Editing a nanobody against a HutD family protein

Target, a HutD family protein from Burkholderiaceae (possibly one domain of it): MSPTLIRGAALVASPWKNGGGITREVASCAYEWRVSIADIDRDGPFSRFDGIDRLLIVLDGAGMTLGAGVLGEFDVASFPGEAPVTAHLANGPVRVFNLMTYRGAARASVDIVRAPGRRTLAADTVLLLCAQGSVEVQAGPACIALTPLDTLRIDRTNPVEIAIEGDGVLVCTSLDTEADS

Starting nanobody binder, numbered sequentially along the chain: QVQLQESGGGLVQPGGSLRLSCAASGRTPRNAVMGWFRQAPGKGREFVASISWDGGTTDYTDSVKGRFTISRDNAKNTMYLQMNNLKPEDTATYYCARDDFGSDSNSAAFYQHWGQGTQVTVSS

Folding the sequences together gives this model.
């Protein structure tokens, strides 16, 4: 098991063409999935993506409505990429975790973990994103400190137990490829 | 595994023209955006132009508008960049790239697949 540390400070902030926010891509897998962090600065519609499932989590800010749903800190919204969805900010900018999966190519699940804690994780790819505070993660022989927007990526097929210390919050994403035979 | 292969670079005089091609292997997802980026010595990669796979919607950096035209041919799974009225400041390595998720951004960070690059040199 060879974890990869992705520092939040190394993520490239990319403004949207319309000026309504920025996005930082955290990690992706070709044809399968993408994880990103967006800072949304104003109301607006989301782009539509045929054949994609989306999952959003509010990481910071006063929240927003997204279609019919009301989202506060660490609330989760799942919706098809085809849906005509508009964000309305409750009060000022909102930071969101955004997960896209091509339907039928990948499966995903998300677990929000407050330190301290333990988890057994078994997926083709696991992403441990620090959303808040500070977290120290022990995964096998590795011991890695994370601060907000740092992500630990673990690619594997066998279960791993992780131990999580500190005072932070992790967004733990488990991603499995639908293998074609 | 996606492979992108550029061709068509070379040496050209100011005011001249070149046409770059980018052949993609395999299937291109319908949400994909394909783009051209360039990198001059000592500089970062700069967005040049993009085209959506499914609608042909294009975007251009300001310095190339009116001179460069991006296009694609679905049957050949190939993207093109027609570069007219070339200037010395267009000298760079040009990269073909593809964003499988069609992000609404011109940032290189959103492109997952990259070609090896082709050199364009504009010199008198």
């Amino acid at each position: 098991m060879s974890p990869t540390l992705i520092r939040g400070a190394a993520l490239v902030a990319s403004p949207w063409k319309n000026g309504g926010g920025i996005t930082r891509e955290v990690a992706s897998c070709a044809y399968e999935w993408r994880v990103s962090i967006a800072d949304i600065d104003r109301d607006g519609p989301f782009s539509r993506f045929d054949g994609i499932d989306r999952l959003l989590i509010v990481l910071d800010g006063a929240g927003m409505t997204l279609g019919a749903g009301v989202l506060g800190e660490f609330d989760v919204a799942s919706f098809p990429g085809e849906a005509p969805v508009t964000a309305h900010l409750a009060n000022g900018p909102v930071r969101v975790f955004n997960l896209m999966t091509y339907r039928g190519a990948a499966r995903a699940s998300v677990d929000i973990v407050r330190a301290p804690g333990r988890r057994t994780l078994a997926a083709d790819t696991v992403l441990l994103l620090c959303a808040q505070g500070s977290v120290e993660v022990q995964a096998g022989p590795a011991c890695i400190a994370l601060t907000p927007l740092d992500t630990l990526r673990i690619d594997r097929t066998n279960p791993v137990e992780i131990a999580i210390e500190g005072d932070g919050v992790l967004v733990c994403t488990s991603l499995d490829t639908e293998a074609d035979s | 595994q996606v492979q992108l292969q550029e061709s068509g670079g070379g040496l050209v005089q100011p005011g001249g023209s070149l046409r770059l091609s980018c052949a993609a292997s395999g299937r291109t997802p319908r949400n994909a955006v394909m783009g051209w980026f360039r990198q001059a010595p000592g500089k970062g990669r700069e967005f040049v132009a993009s085209i959506s796979w499914d609608g042909g919607t294009t975007d251009y950096t300001d310095s190339v508008k009116g001179r460069f035209t991006i296009s694609r041919d679905n049957a050949k799974n190939t993207m093109y960049l027609q570069m007219n009225n070339l200037k010395p400041e267009d000298t760079a390595t040009y990269y073909c790239a593809r964003d499988d998720f069609g992000s609404d951004s011109n940032s290189a960070a959103f492109y997952q697949h990259w070609g090896q690059g082709t050199q364009v040199t504009v010199s008198s």

Every structure and outcome here reflects how a prediction model sees the interface, and none comes from an experiment.

Step 1. Q: What happens when the binder's CDR3 loop takes two edits, D to E at position 104 and S to T at position 105? A: The pair is expected to help, and this design becomes the incumbent, the best so far. Both residues keep their hydrogen bonds to the target's backbone, E104 at K17 and T105 at P15. Nearby, binder N106, F101 and F110 gain packing on target K17, E32 and R24, respectively. The slightly larger side chains may settle the loop, but neither edit can be credited alone.

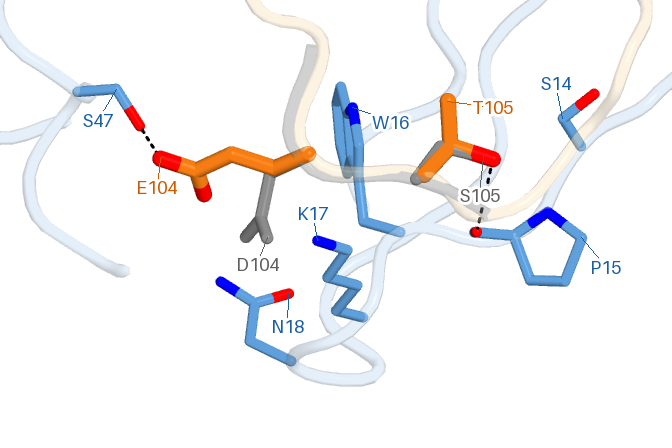
D to E at position 104 and S to T at position 105, with old side chains in gray, new ones in orange and target residues, including P15 and K17, in blue. Dashes in these pictures mark polar contacts in a single prediction; only those that persist from model to model count as bonds in the text.

Step 2. Q: How does N to S at position 106, in CDR3, compare? A: It is predicted to bind worse, so the incumbent stays. N106 packs against target K17, whereas the shorter serine only grazes it. Binder D59 picks up packing on that lysine, apparently too little to compensate.

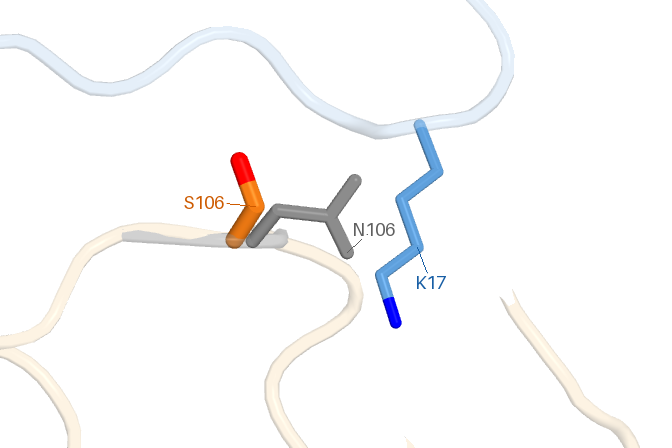
N to S at position 106, beside target K17.

Step 3. Q: What does F to M at position 110, also in CDR3, do? A: Predicted affinity is higher, and M110 is carried forward. The phenylalanine lies against target S14, T23, R24, E25 and R34, while methionine keeps only S14, T23 and E25. The packing that binder F101 and N106 gained in step 1 also goes. Lost contacts do not explain an improvement, though a flexible chain may fit this polar surface more comfortably than a rigid ring.

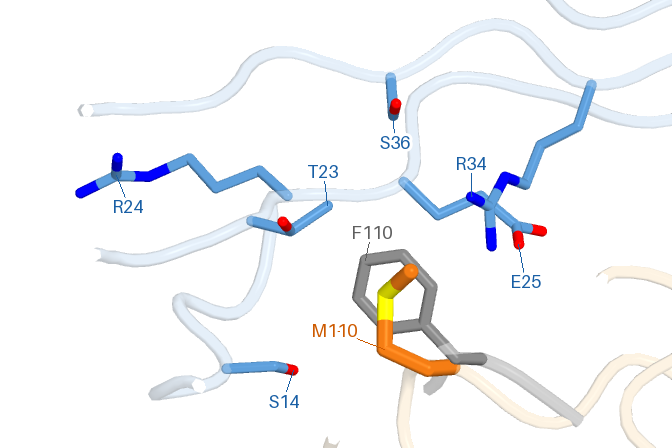
F to M at position 110, with target S14, T23, R24, E25 and R34.

Step 4. Q: What follows from S to L at position 107 in CDR3? A: The design is far inferior by the score and is dropped. S107 both packs on target S14 and hydrogen-bonds to it. Leucine keeps the packing but has no hydroxyl for the bond, and binder T105 loses its bond to the backbone of target P15. The extra bulk probably displaces this stretch of the loop.

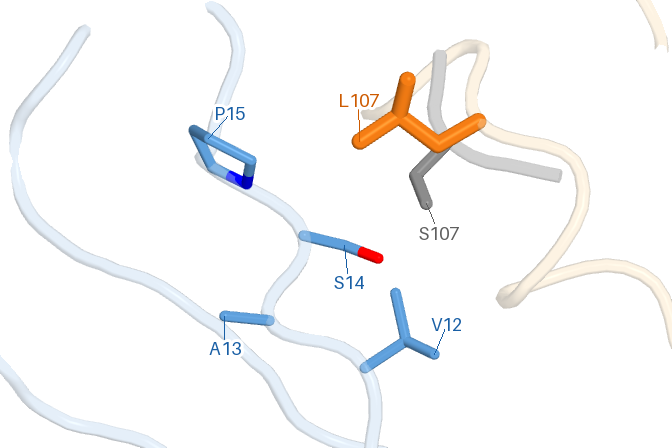
S to L at position 107, near target V12, S14 and P15.

Step 5. Q: How does the binder fare with N to Y at position 106? A: It is predicted to bind better and becomes the incumbent. Since step 3, N106 has had only a faint contact with target K17, and tyrosine restores packing there. Lysine carries its charge at the end of a hydrocarbon chain, so a broad aromatic ring is a plausible partner for it.

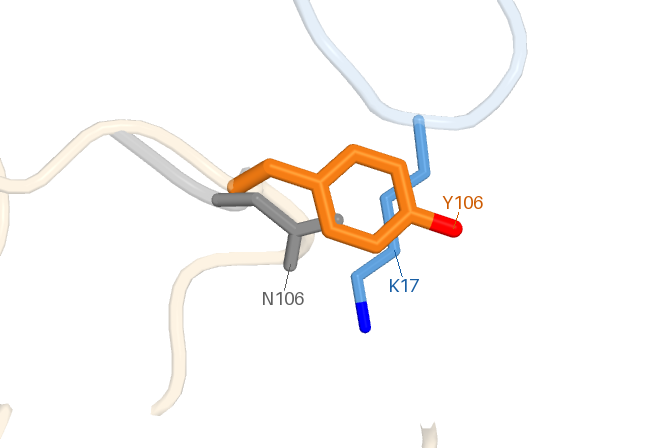
N to Y at position 106, beside target K17.

Step 6. Q: What about D to M at position 59 in CDR2, together with D to F at position 99 in CDR3? A: This is expected to hurt greatly, and both edits are discarded. In the incumbent, D59 forms a salt bridge with target K17, and D99 sits at the fringe of target R34. The edited binder has no reliably predicted placement, so its contacts cannot be read. Removing two acids that face positive residues is a likely cause, but their shares are unknown.

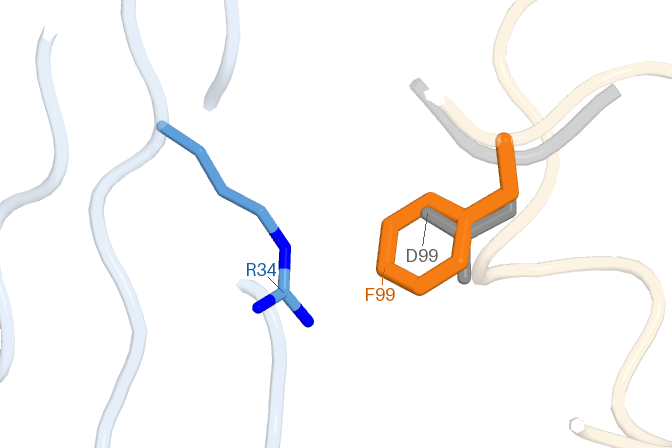
D to F at position 99, with target R34.

Step 7. Q: At the base of CDR3, what is the effect of R to L at position 98? A: Predicted affinity is lower, and arginine stays. R98 only brushes target Y31, and leucine makes no consistent contact with the target. Binder D100 gains packing on that tyrosine, but in CDR1, R27 loses its packing there and R30 loses its salt bridge to target D50. The arginine may matter indirectly, by positioning the loops.

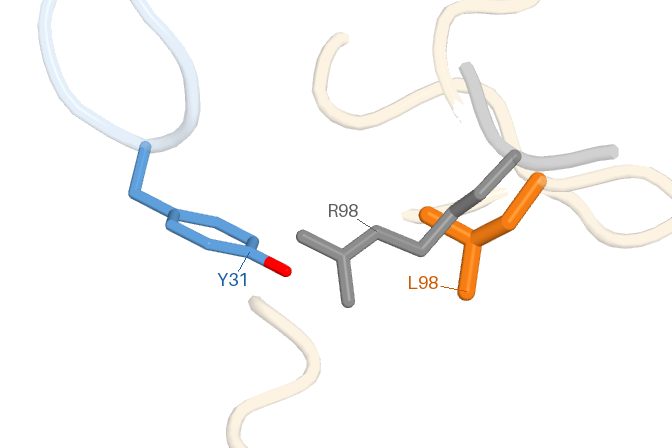
R to L at position 98, with target Y31.

Step 8. Q: And R to W at position 98? A: The result is inferior by the score, leaving the incumbent in place. Tryptophan gives up the light contact with target Y31 and finds no lasting replacement. New polar links appear elsewhere, including a salt bridge from binder D99 to target R34, but binder Q112 lets go of target E25 and binder H113 of target A30. Both hydrophobic replacements disturb other contacts, which fits a supporting role for R98.

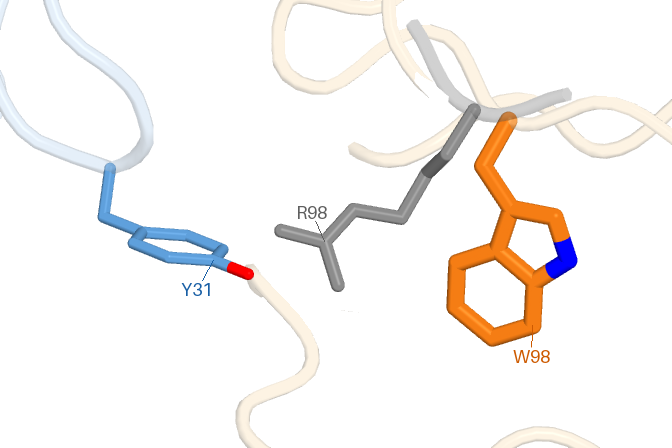
R to W at position 98, with target Y31.

Step 9. Q: Late in CDR3, what comes of Q to N at position 112? A: Predicted affinity is about the same, and the incumbent keeps its glutamine. Q112 packs on target E25 and hydrogen-bonds to it, while asparagine, one carbon shorter, merely skims target A30 and R34. Binder R27 also loses hold of target Y31. Gains may offset these losses, since binder D99 forms a salt bridge with target R34 and binder M110 packs on it.

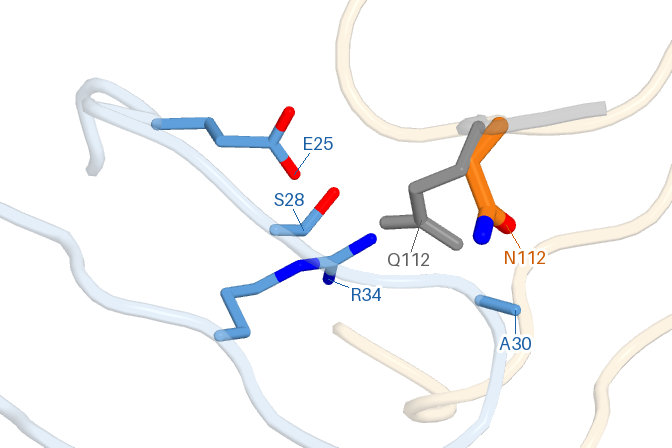
Q to N at position 112, with target E25, A30 and R34.

Step 10. Q: How do N to S at position 31 in CDR1 and W to R at position 53 in CDR2 work together? A: The design is predicted to bind much worse and is set aside. Binder N31 packs on target F49 and hydrogen-bonds to target Y102 and the backbone of D50. Serine keeps none of this, and the salt bridge from binder R30 to target D50 also breaks. Neither W53 nor R53 holds a stable target contact. That makes the loss of N31 the likelier cause, though replacing the tryptophan could alter the binder's own shape.

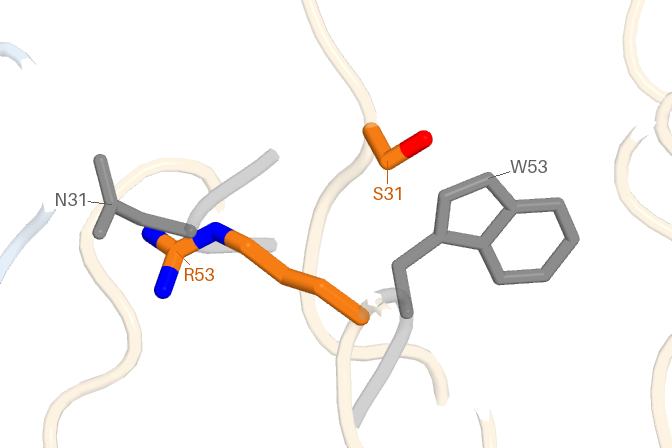
N to S at position 31 and W to R at position 53, with the old binder laid onto the new pose and no target residue near enough to draw.

Step 11. Q: What does the model make of S to R at position 103 in CDR3? A: Predicted affinity is far lower, so serine is retained. S103 hydrogen-bonds to target R34. Arginine instead brings a positive charge close to both target R34 and R54, and the bond from binder T105 to the backbone of target P15 disappears. Repulsion, perhaps with crowding, is the natural reading.

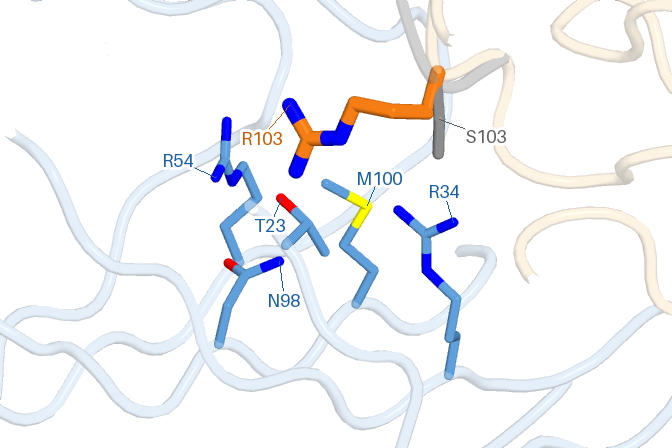
S to R at position 103, with target residues including R34 and R54.

Step 12. Q: What happens with F to V at position 101 in CDR3? A: The edit is expected to hurt badly and is not kept. The phenylalanine ring nestles among target W33, R34, I52, M100 and Y102. Valine retains R34 and M100 and touches F49, but misses the other three. Binder N31, Q112 and H113 lose contacts too, suggesting that the ring anchors the wider interface by filling this largely hydrophobic site.

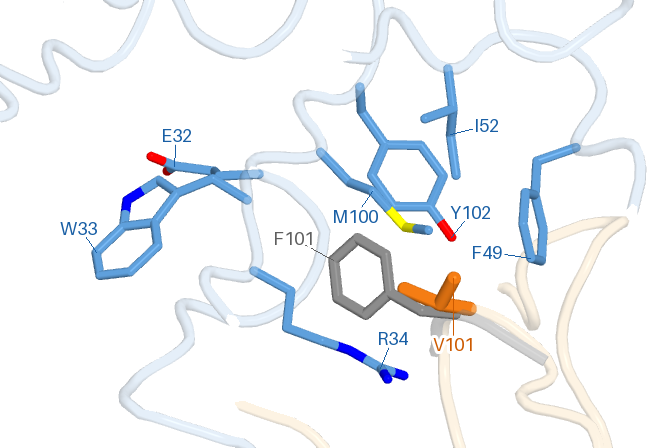
F to V at position 101, among target W33, R34, F49, I52, M100 and Y102.

Step 13. Q: Where does Y to S at position 106 leave the design? A: It is inferior by the score, and Y106 remains. The tyrosine's packing on target K17 shrinks to a glancing touch, with no other change in contacts. As in step 2, serine seems too short to cover the lysine.

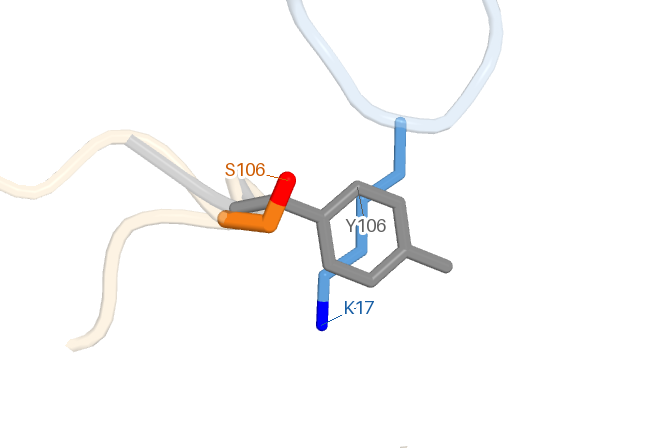
Y to S at position 106, beside target K17.

Step 14. Q: What if CDR3 combines A to V at position 109 with Q to N at position 112? A: The combination is predicted to bind worse, so neither edit is adopted. V109 packs on target V12 just as alanine does, and N112 again gives up target E25. Binder D99 and M110 gain contacts with target R34, while binder R27 loses its bond to target Y31. Because N112 alone makes little difference in step 9, the valine is implicated, at least in this pairing. Its branched side chain may be too bulky here.

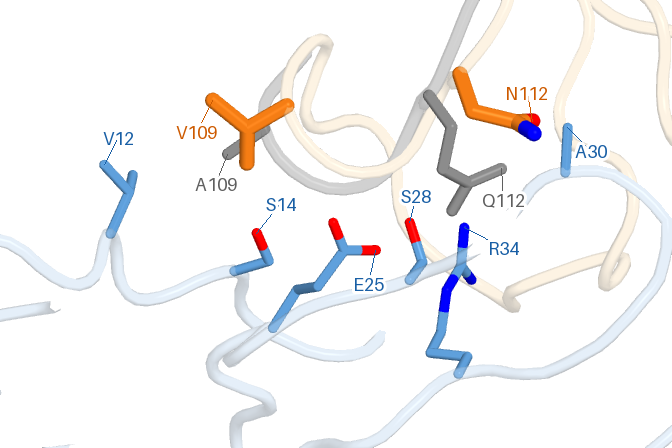
A to V at position 109 and Q to N at position 112, with target V12, E25, A30 and R34.

Step 15. Q: What is the outcome of N to Y at position 31 in CDR1 plus E to Y at position 104 in CDR3? A: The design is far inferior by the score, and the incumbent stands. The edits remove binder N31, which meets target F49, D50 and Y102, and binder E104, which in the incumbent has both a backbone bond and a salt bridge to target K17. The model cannot place the new binder with confidence. Either large ring could disrupt a close polar fit, and this step cannot separate them.

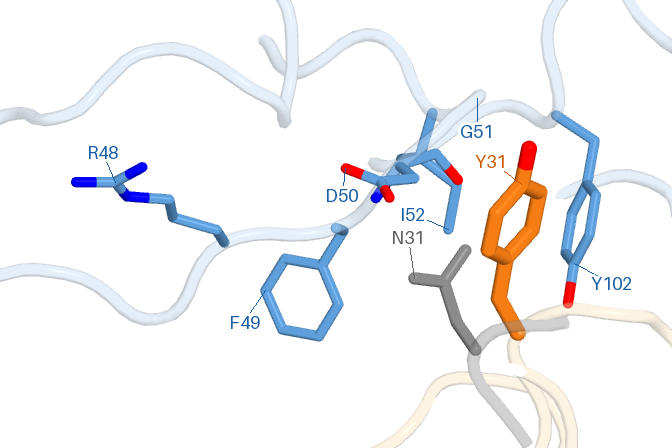
N to Y at position 31, with target F49, D50, I52 and Y102.

Step 16. Q: How does Y to F at position 106 compare? A: The two are about level by the score, and tyrosine is kept. Phenylalanine packs on target K17 as tyrosine does. Since they differ only by a hydroxyl, the ring appears to be the useful part.

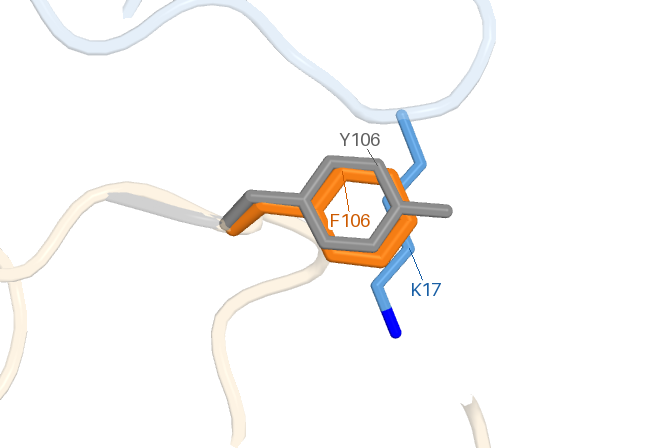
Y to F at position 106, beside target K17.

Step 17. Q: What does G to I at position 102 in CDR3 bring? A: Predicted affinity is lower, and glycine stays. Isoleucine packs on target F49, which glycine scarcely reaches, and binder N31 gains packing on target I52. However, N31 loses its hydrogen bond to target Y102, and binder R27 and Q112 lose packing on target Y31 and E25, respectively. Glycine's small size or backbone freedom may be what lets the loop seat well.

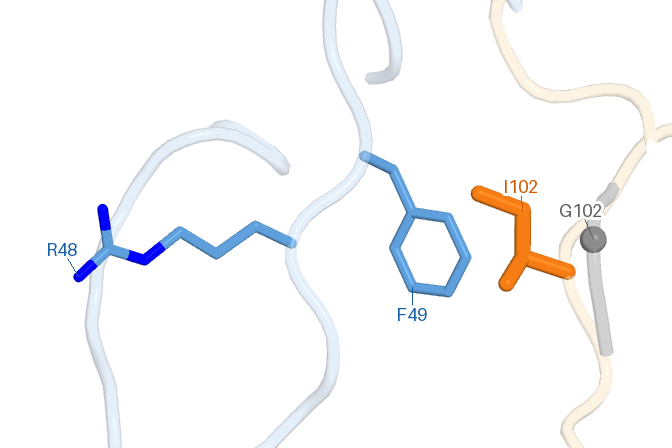
G to I at position 102, with target R48 and F49.

Step 18. Q: What results from E to S at position 104 alongside Y to Q at position 106? A: The pair is expected to hurt and is not carried forward. S104 preserves the backbone hydrogen bond to target K17 but has no charge for the salt bridge. Q106 makes no persistent target contact where the tyrosine packs on K17. Both edits loosen the hold on one lysine, and either may contribute.

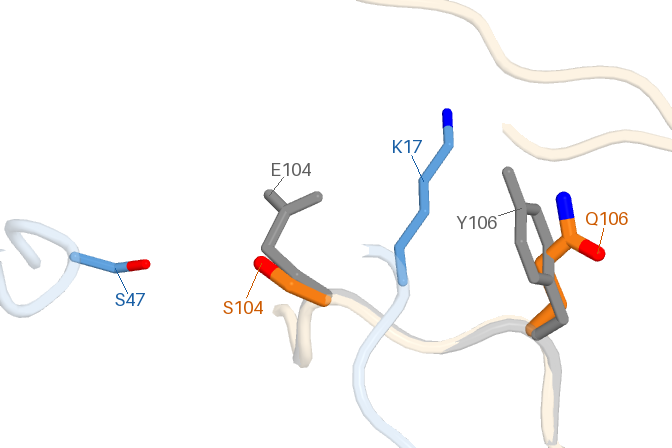
E to S at position 104 and Y to Q at position 106, with target K17 and S47.

The best design overall is the incumbent from step 5, carrying E104, T105, Y106 and M110. It is predicted to bind far better than the start, with a confidently modelled interface.

Final sequence: QVQLQESGGGLVQPGGSLRLSCAASGRTPRNAVMGWFRQAPGKGREFVASISWDGGTTDYTDSVKGRFTISRDNAKNTMYLQMNNLKPEDTATYYCARDDFGSETYSAAMYQHWGQGTQVTVSS

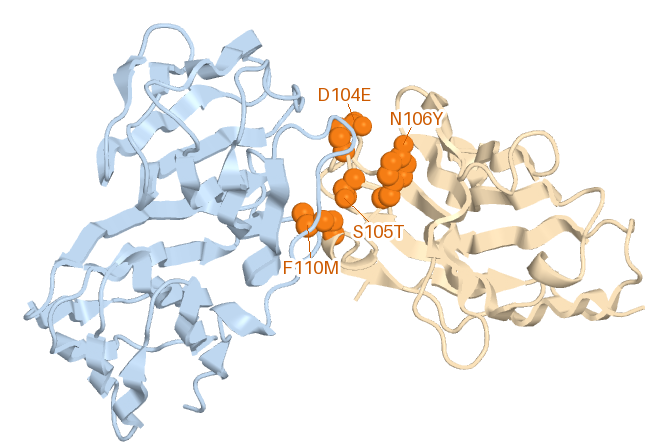
The whole final complex, with the target in pale blue, the binder in pale orange and side chains that differ from the start as orange spheres.

What does this target want from a binder? The predictions favor a large hydrophobic ring at binder position 101, set among target W33, R34, I52, M100 and Y102. Around target K17, they favor an aromatic residue at binder position 106, either Y or F, and designs that keep the acids D59 and E104, although those two are edited only in pairs. The binder's E104 and T105 also bond to the target's backbone at K17 and P15.

Small residues are preferred along the rest of this loop: serines at 103 and 107 to hydrogen-bond with target R34 and S14, glycine at 102 and probably alanine at 109. Methionine is favored over phenylalanine at 110, while 112 accepts Q or N. In CDR1, the favored design keeps N31 against target F49, D50 and Y102, with R30 bridging to target D50.

The predictions argue against a positive charge at binder position 103, added bulk at 102 or 107, a small side chain at 101 or 106, and hydrophobic replacements for R98, however little that arginine touches the target.